Interviewer: The target is a DUF2288 domain-containing protein from Gammaproteobacteria, and the site spans parts of its helices, strands and loops.

The target sequence is: MEEALSLRDRLNLETARIGWHELERYFAGGKVIHVDAALDLVEVATTIAEDNTHRLQQWLHAKQVAQLRDETAIGWANHHPDNLWAVVVAPWVLVQERLSP

The starting binder, a nanobody, is: QVQLQESGGGLVQPGGSLRLSCAASGFTFSTYAMYWVRQAPEKGLEWVSTILSNGNTTYYADSVKGRFTVSRDNAKNTLYLQMNSLKPEDAAQYYCAKKPFLRTGNGFDYRGQGTQVTVSS

Folding the sequences together gives this model.
Amino acid sequence: MEEALSLRDRLNLETARIGWHELERYFAGGKVIHVDAALDLVEVATTIAEDNTHRLQQWLHAKQVAQLRDETAIGWANHHPDNLWAVVVAPWVLVQERLSP
Amino acid sequence: QVQLQESGGGLVQPGGSLRLSCAASGFTFSTYAMYWVRQAPEKGLEWVSTILSNGNTTYYADSVKGRFTVSRDNAKNTLYLQMNSLKPEDAAQYYCAKKPFLRTGNGFDYRGQGTQVTVSS
Repeated sequence: MEEALSLRDRLNLETARIGWHELERYFAGGKVIHVDAALDLVEVATTIAEDNTHRLQQWLHAKQVAQLRDETAIGWANHHPDNLWAVVVAPWVLVQERLSP
Repeated sequence: QVQLQESGGGLVQPGGSLRLSCAASGFTFSTYAMYWVRQAPEKGLEWVSTILSNGNTTYYADSVKGRFTVSRDNAKNTLYLQMNSLKPEDAAQYYCAKKPFLRTGNGFDYRGQGTQVTVSS
């Protein structure tokens, strides 16, 4: 491991805002994972990329990480929020609503 | 346990039509988005169509738009795919799916055994 960047650091650099118009194609194929606003999106992405099934199961049980619900997707399609942040852990797109000032 | 059973495949000429059905059991069908995917020999799974739980919101792959129509009957726990204007490139094993599994091994394979669609001149 000669480089200084960790997996977490790489995923953090790849995290970006996303609009529904871009997210919709991934949602159509069932590839969007909704991450609770209280969680660290990059930590969840790193956990999935490292195949840490124990930690992921805790979030799934708590309903803090889940496949994006239909009702939420329909709401986003209608209201076009600008507070969506996403990171890709292929084939998944992880998305989170952020309460930003 | 989740069970999905596809039917309605067969041999058809180019330009012909088929209607696929997917019978679902073991879960509350009316609360889930449902998916059609297909796999041709030596190829990966290709997403075809999605219908949300409300039965009104639908999505299609570009390759099938205007030719395929997805629908569902929540009272009968059945998903349908009407395929019109079939082309040789539509030949594949067709599967319905409840939702994709997560890569981390906590996912579930929610597809059935599939039904074969063959298009020949």

How do they meet?

Designer: All structures and outcomes here are computed, not measured. Numbering is sequential along each chain, without an antibody scheme. The binder's Y35, W47, T50, L52 and Y59 gather around target F27 to G30, while its S53 hydrogen-bonds to target D70. In CDR3, L102 lies against a hydrophobic patch formed by target I33, L56, L60 and W92.

Interviewer: Each step is compared with the best design so far, the reference. Does Y35→F/L52→P make the binder stick better?

Designer: No, predicted binding is far worse. In the reference, Y35 rests on target G30, and L52 on target F27, D70 and I74. The variant cannot be placed reliably. Proline may distort CDR2, but the substitutions aren't separated.

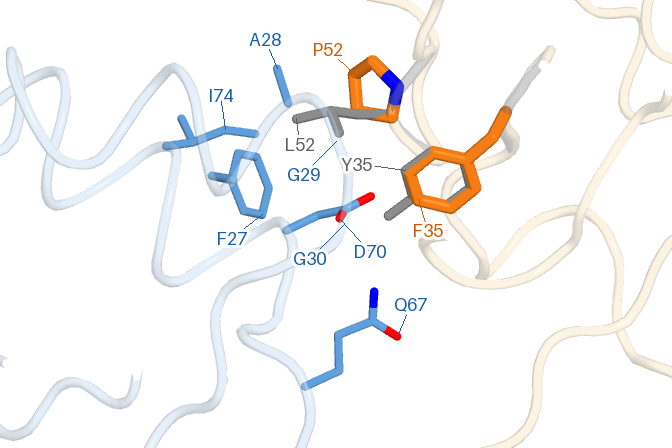
Y35→F/L52→P overlaid on the reference pose near target F27, G30, D70 and I74, with old side chains gray, new ones orange and target residues blue. Dashes in these pictures mark polar contacts in a single prediction; some don't hold up in repeat predictions, and the text doesn't count them.

Interviewer: What is the expected outcome of S53→K/P100→M/G107→P?

Designer: Likely improved, and this becomes the reference. K53 keeps the backbone hydrogen bond to target D70 and adds a salt bridge to target E71, despite the target's positive R69 nearby. Position 100 trades packing on target G30 for a backbone hydrogen bond to target Q67. P107 meets target G30 and W92, where glycine had no lasting contact. Any of these could contribute.

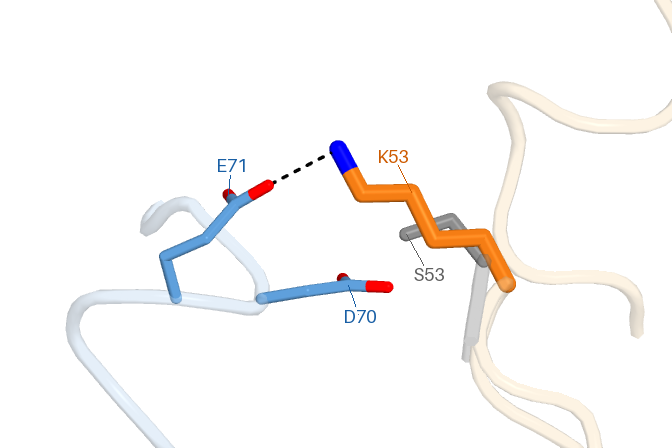
S53→K beside target D70 and E71.

Interviewer: Would L102→I disrupt binding?

Designer: No, modelled binding looks undisturbed, and the reference stays. Isoleucine keeps target I33 and W92 but loses L56. Elsewhere, binder W47 gains a hydrogen bond while K99 and R103 lose contacts. A similar hydrophobic side chain seems adequate here.

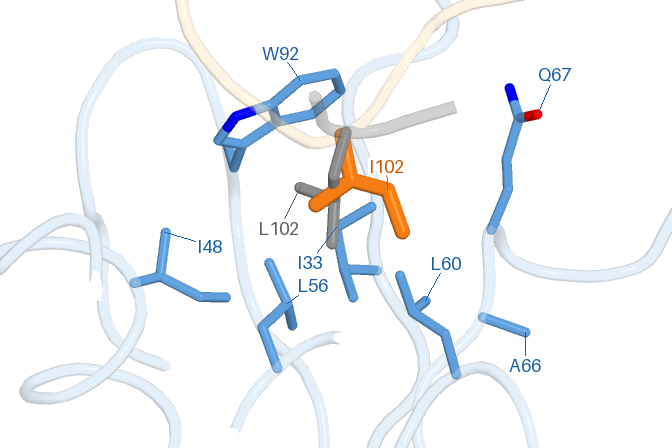
L102→I among target I33, L56, L60 and W92.

Interviewer: Is A33→L/K53→R a gain-of-affinity change?

Designer: No, predicted affinity falls sharply. A33 only grazes target D70, K53 pairs with target E71, and the variant has no dependable pose. Arginine preserves the charge, so size or shape at either position may be the problem.

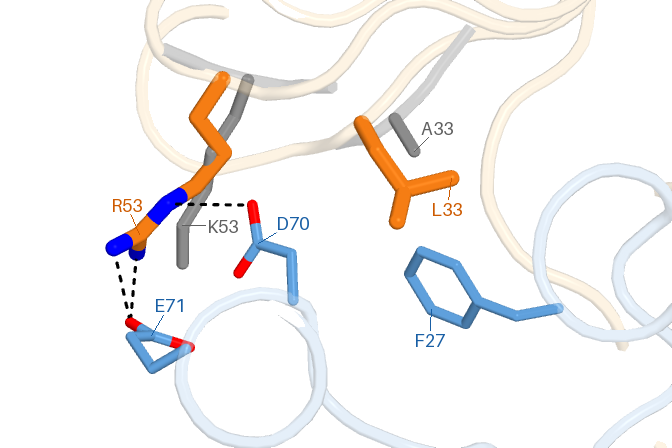
A33→L/K53→R near target F27, D70 and E71.

Interviewer: Does A33→R make the binder hold more tightly?

Designer: Yes, predicted binding improves, and R33 is carried forward. Where alanine hardly reached the target, this CDR1 arginine forms a salt bridge with target D70, hydrogen-bonds to the backbone of target L68 and lies against target F27. Binder K99 loses its contacts with target Q67 and L68, but a long side chain offering both packing and positive charge apparently outweighs that.

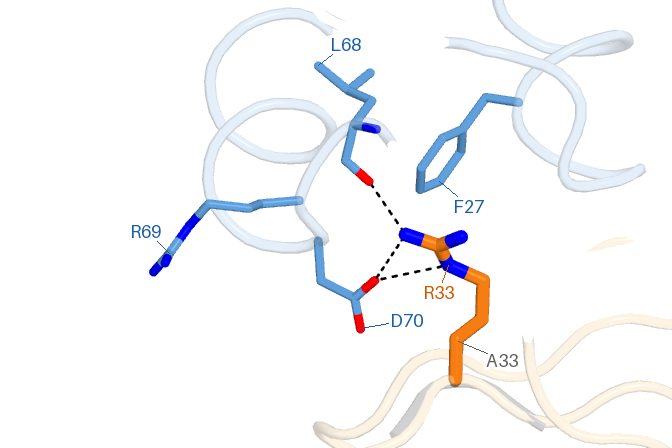
A33→R with target F27, L68, R69 and D70.

Interviewer: How should N54→G/Y59→L compare with the reference?

Designer: Likely severely impaired. N54 just brushes target I74, whereas Y59 covers target E24, F27 and A28. No convincing complex emerges for the variant. Losing the broad aromatic ring could matter, though this pair cannot establish that.

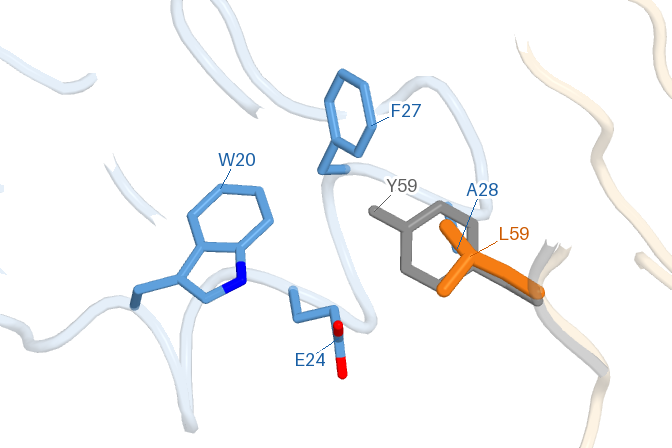
Y59→L near target W20, E24, F27 and A28.

Interviewer: Would N54→G alone disrupt binding?

Designer: Yes, it is predicted to weaken binding. Only the glancing contact with target I74 disappears, which hardly explains the result. The drop is smaller than for the pair, suggesting that Y59→L adds damage of its own.

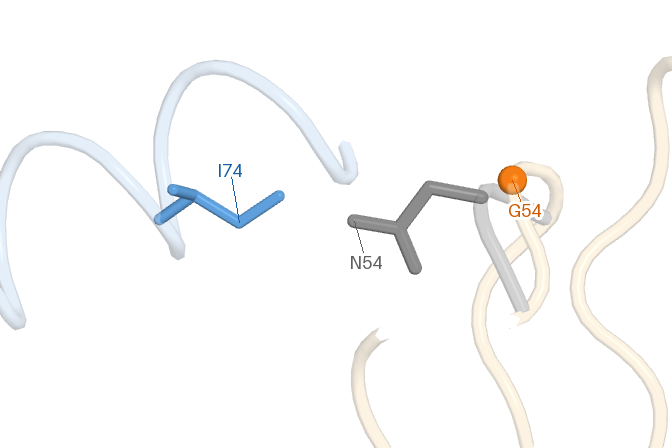
N54→G beside target I74.

Interviewer: Does Y35→F/Y59→F/R103→G raise affinity?

Designer: No, it reduces computed affinity. Both phenylalanines keep the tyrosines' packing, and glycine loses only faint contact with target T53 and Q57. The contacts leave the cause open; missing hydroxyls or a floppier CDR3 are possibilities.

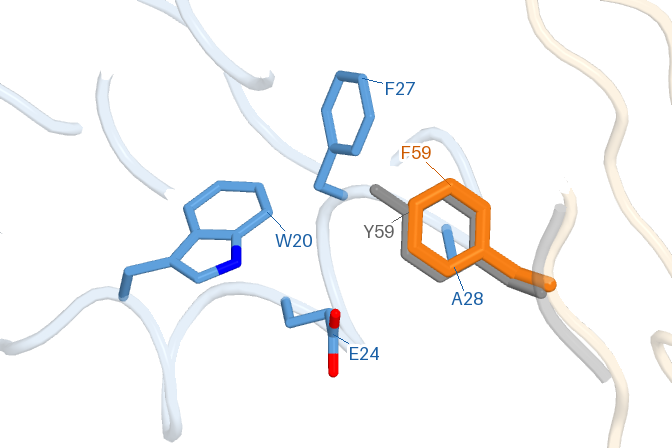
Y59→F near target W20, E24, F27 and A28.

Interviewer: Does the binder stick better with R33→K/T50→W/N106→I?

Designer: No, it is expected to bind far worse, and its placement becomes uncertain. In the reference, R33 pairs with target D70, T50 hydrogen-bonds to the backbone of target A28, and N106 skims target W92. Tryptophan may crowd threonine's space, or lysine may fail to reproduce arginine's bonding.

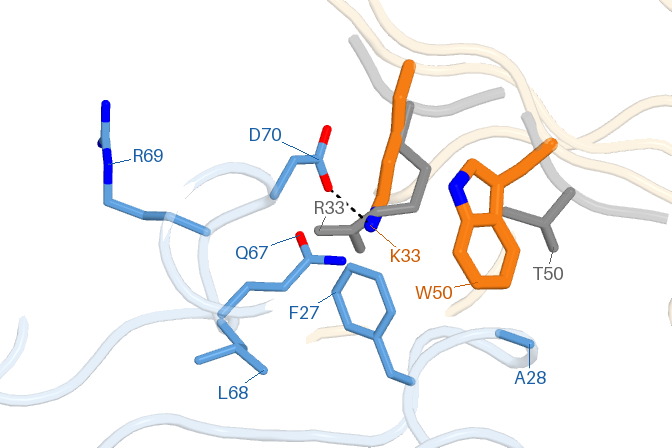
R33→K/T50→W near target F27, A28, L68 and D70.

Interviewer: Give me the expected outcome of K53→W/F101→T.

Designer: Likely much weaker than the reference. Tryptophan loses lysine's salt bridge to target E71 and backbone hydrogen bond to target D70, only grazing target D70 and I74. Threonine gives up phenylalanine's packing on target L60 and scarcely reaches target W92. Either loss could be responsible.

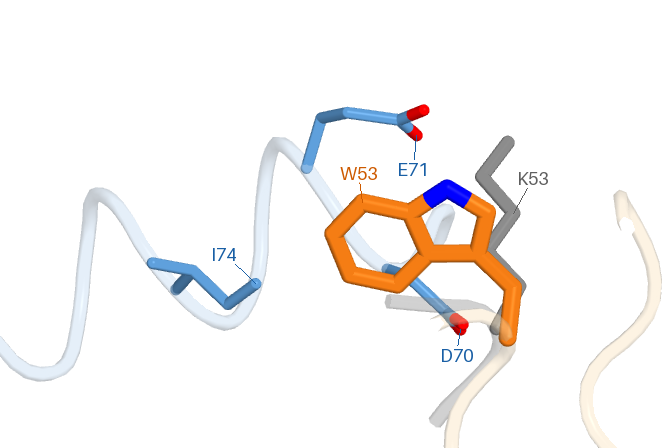
K53→W with target D70, E71 and I74.

Interviewer: Would R103→L/F108→Y disrupt binding?

Designer: No, it enhances predicted binding and becomes the reference. Arginine made little contact, but L103 settles onto target I33, L56, L60 and W92, taking over that patch from binder L102. Y108 keeps the packing on target G29 and adds a hydrogen bond to its backbone. Hydrophobic burial and the added hydroxyl are both plausible contributors.

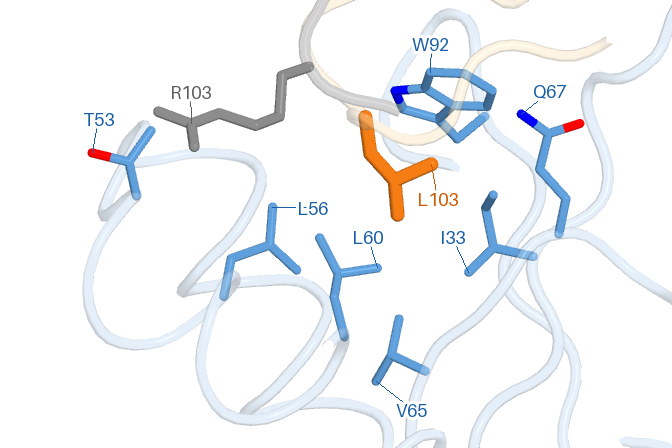
R103→L among target I33, L56, L60 and W92.

Interviewer: Is R33→S/T104→N a gain in affinity?

Designer: No, modelled affinity drops steeply. Serine hydrogen-bonds to target D70, but the salt bridge and the contacts with target F27 and L68 go. Position 104 loses a marginal touch on target W92. Binder K99 picks up target D70 and L68 without rescuing the design. I suspect the loss of arginine, though it isn't isolated here.

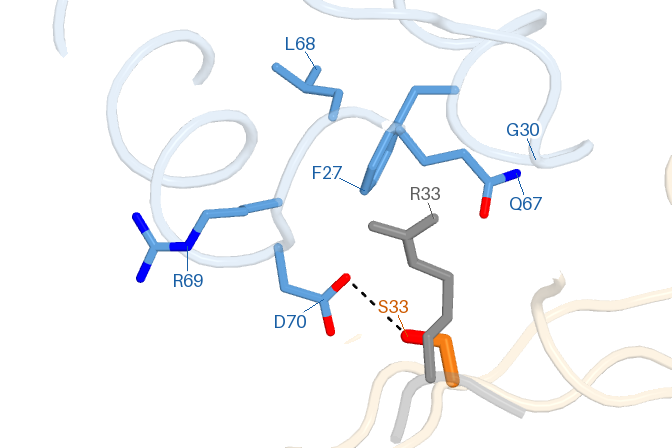
R33→S near target F27, L68 and D70.

Interviewer: Does F101→D strengthen binding?

Designer: No, predicted binding stays roughly where it was, so F101 remains. Aspartate loses the packing on target L60, and neighbouring contacts rearrange: binder L102 takes up target W92 as L103 leaves target I33 and W92. The ring seems dispensable, which hints that K53→W was the costlier partner of F101→T.

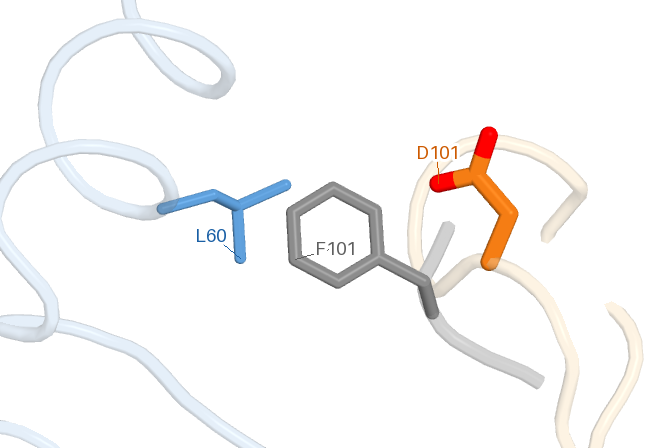
F101→D beside target L60.

Interviewer: What do you expect from Y35→H/T57→L/L103→W?

Designer: Likely greatly impaired binding, with no trustworthy pose. In the reference, Y35 sits on target G30, T57 brushes target I74 and L103 covers the hydrophobic patch. Tryptophan might be too bulky there, but the other substitutions could equally be responsible.

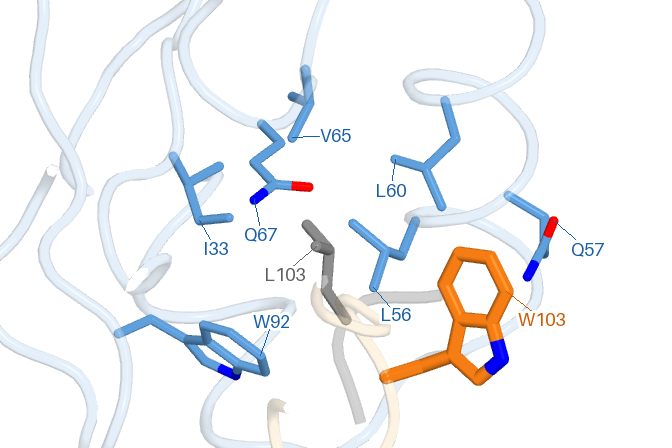
L103→W among target I33, L56, L60 and W92.

Interviewer: Would K99→G interfere with binding?

Designer: No, computed binding looks much the same, and the reference is kept. Lysine and glycine both barely reach target Q67, so this side chain apparently adds little now. Nearby gains and losses may balance: binder Y35 gains a hydrogen bond to target Q67, M100 trades its own for packing, and L103 loses some packing.

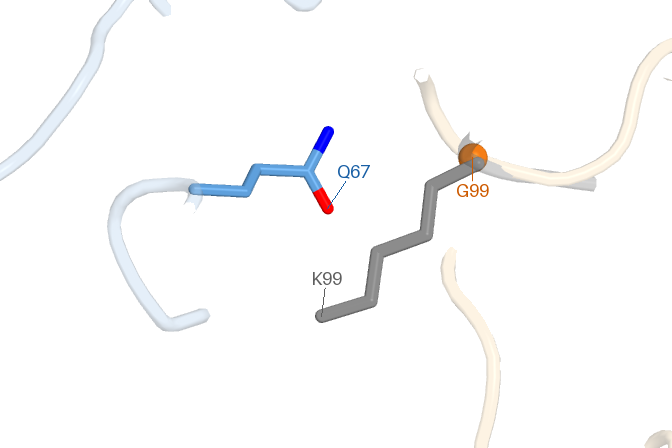
K99→G beside target Q67.

Interviewer: On the current reference, is L102→I a gain-of-affinity substitution?

Designer: No, predicted affinity is essentially unchanged, and leucine stays. With binder L103 on the patch, neither side chain at 102 keeps steady contact with the target, which probably explains the tolerance in this setting.

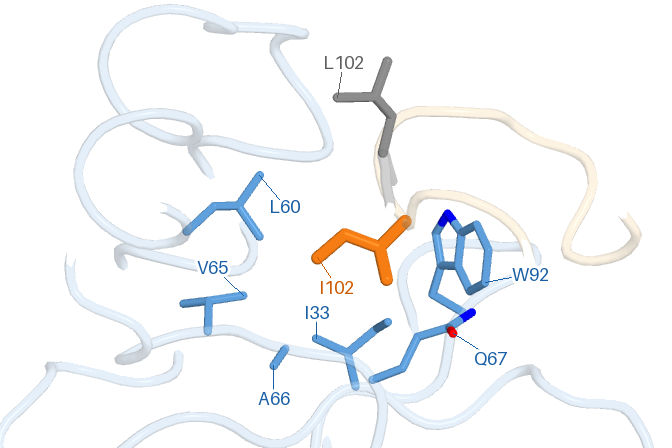
L102→I with target I33, L60, Q67 and W92.

Interviewer: Does L103→D/P107→G/Y108→K improve the binder's grip?

Designer: No, modelled binding is worse, and the pose shifts. Position 103 leaves the hydrophobic patch, 107 leaves target G30 and W92, and 108 leaves target G29. Binder L102 regains target I33, apparently too little to compensate. Burying aspartate against nonpolar residues is generally costly, though its share here is unknown.

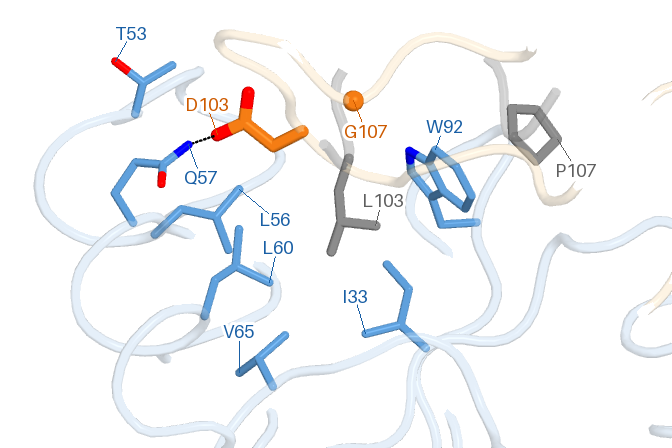
L103→D/P107→G near target I33, L56, L60 and W92.

Interviewer: How is Y59→Q/L103→Y/P107→A expected to fare?

Designer: Likely far below the reference. It alters the packing on target E24, F27 and A28, on the hydrophobic patch, and on target G30 all at once. The variant has no reliable placement, so the contacts cannot show which change matters most.

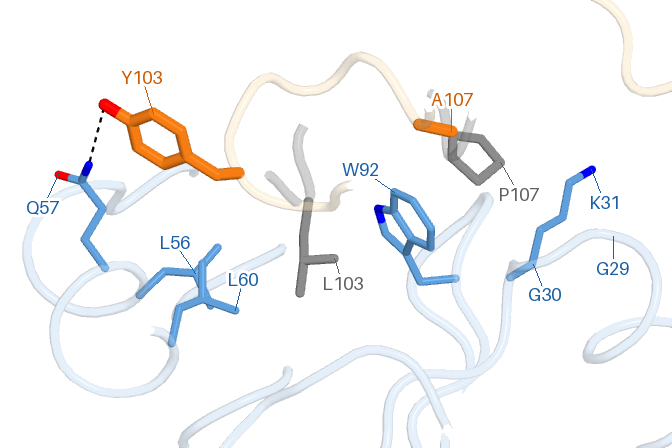
L103→Y/P107→A near target G30, L56, L60 and W92.

Interviewer: Would R33→D/L52→H disrupt binding?

Designer: Yes, predicted binding is badly disrupted, and no credible pose remains. R33 and L52 both contact target F27 and D70 in the reference. Aspartate would plausibly repel that D70, and the more polar histidine may replace leucine's packing poorly.

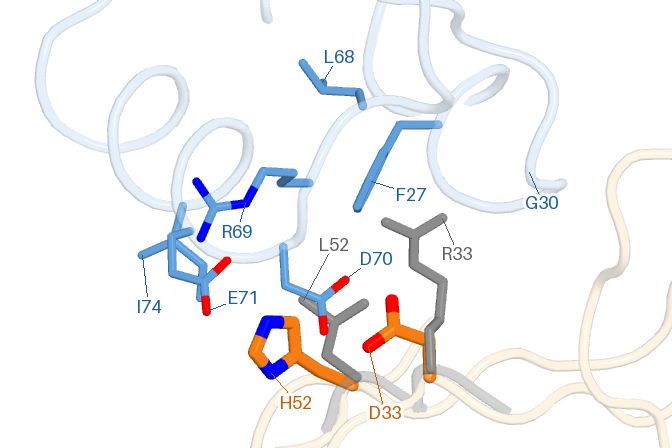
R33→D/L52→H overlaid on the reference pose near target F27, L68, D70 and I74.

Interviewer: Which design is best overall?

Designer: The one carrying A33→R/S53→K/P100→M/R103→L/G107→P/F108→Y. It is predicted to bind far better than the start, and its interface is modelled with confidence.

Its sequence is: QVQLQESGGGLVQPGGSLRLSCAASGFTFSTYRMYWVRQAPEKGLEWVSTILKNGNTTYYADSVKGRFTVSRDNAKNTLYLQMNSLKPEDAAQYYCAKKMFLLTGNPYDYRGQGTQVTVSS

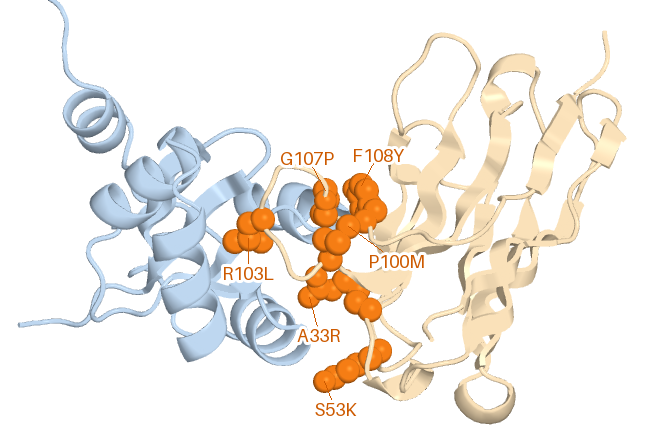
The final complex, with the target pale blue, the binder pale orange and side chains that differ from the start as orange spheres.

Interviewer: What does this target want from a binder?

Designer: The predictions favor positive side chains facing target D70 and E71: arginine at binder position 33, the only gain isolated by a single substitution, and lysine at 53. They favor leucine at 103 against target I33, L56, L60 and W92. Around target F27 to G30, they favor close packing from binder Y35, L52, Y59 and P107, with hydrogen bonds to the target backbone from W47, T50 and Y108. Support for these comes from contacts and combined substitutions, so it is less certain. Binder positions 99, 101 and 102 tolerate the single substitutions tried.

The predictions argue against glycine at 54. With the caution due to grouped changes, they also argue against replacing R33 or K53, putting acidic residues at 33 or 103, placing large aromatics at 50 or 103, and giving up L52 or the tyrosines at 35 and 59.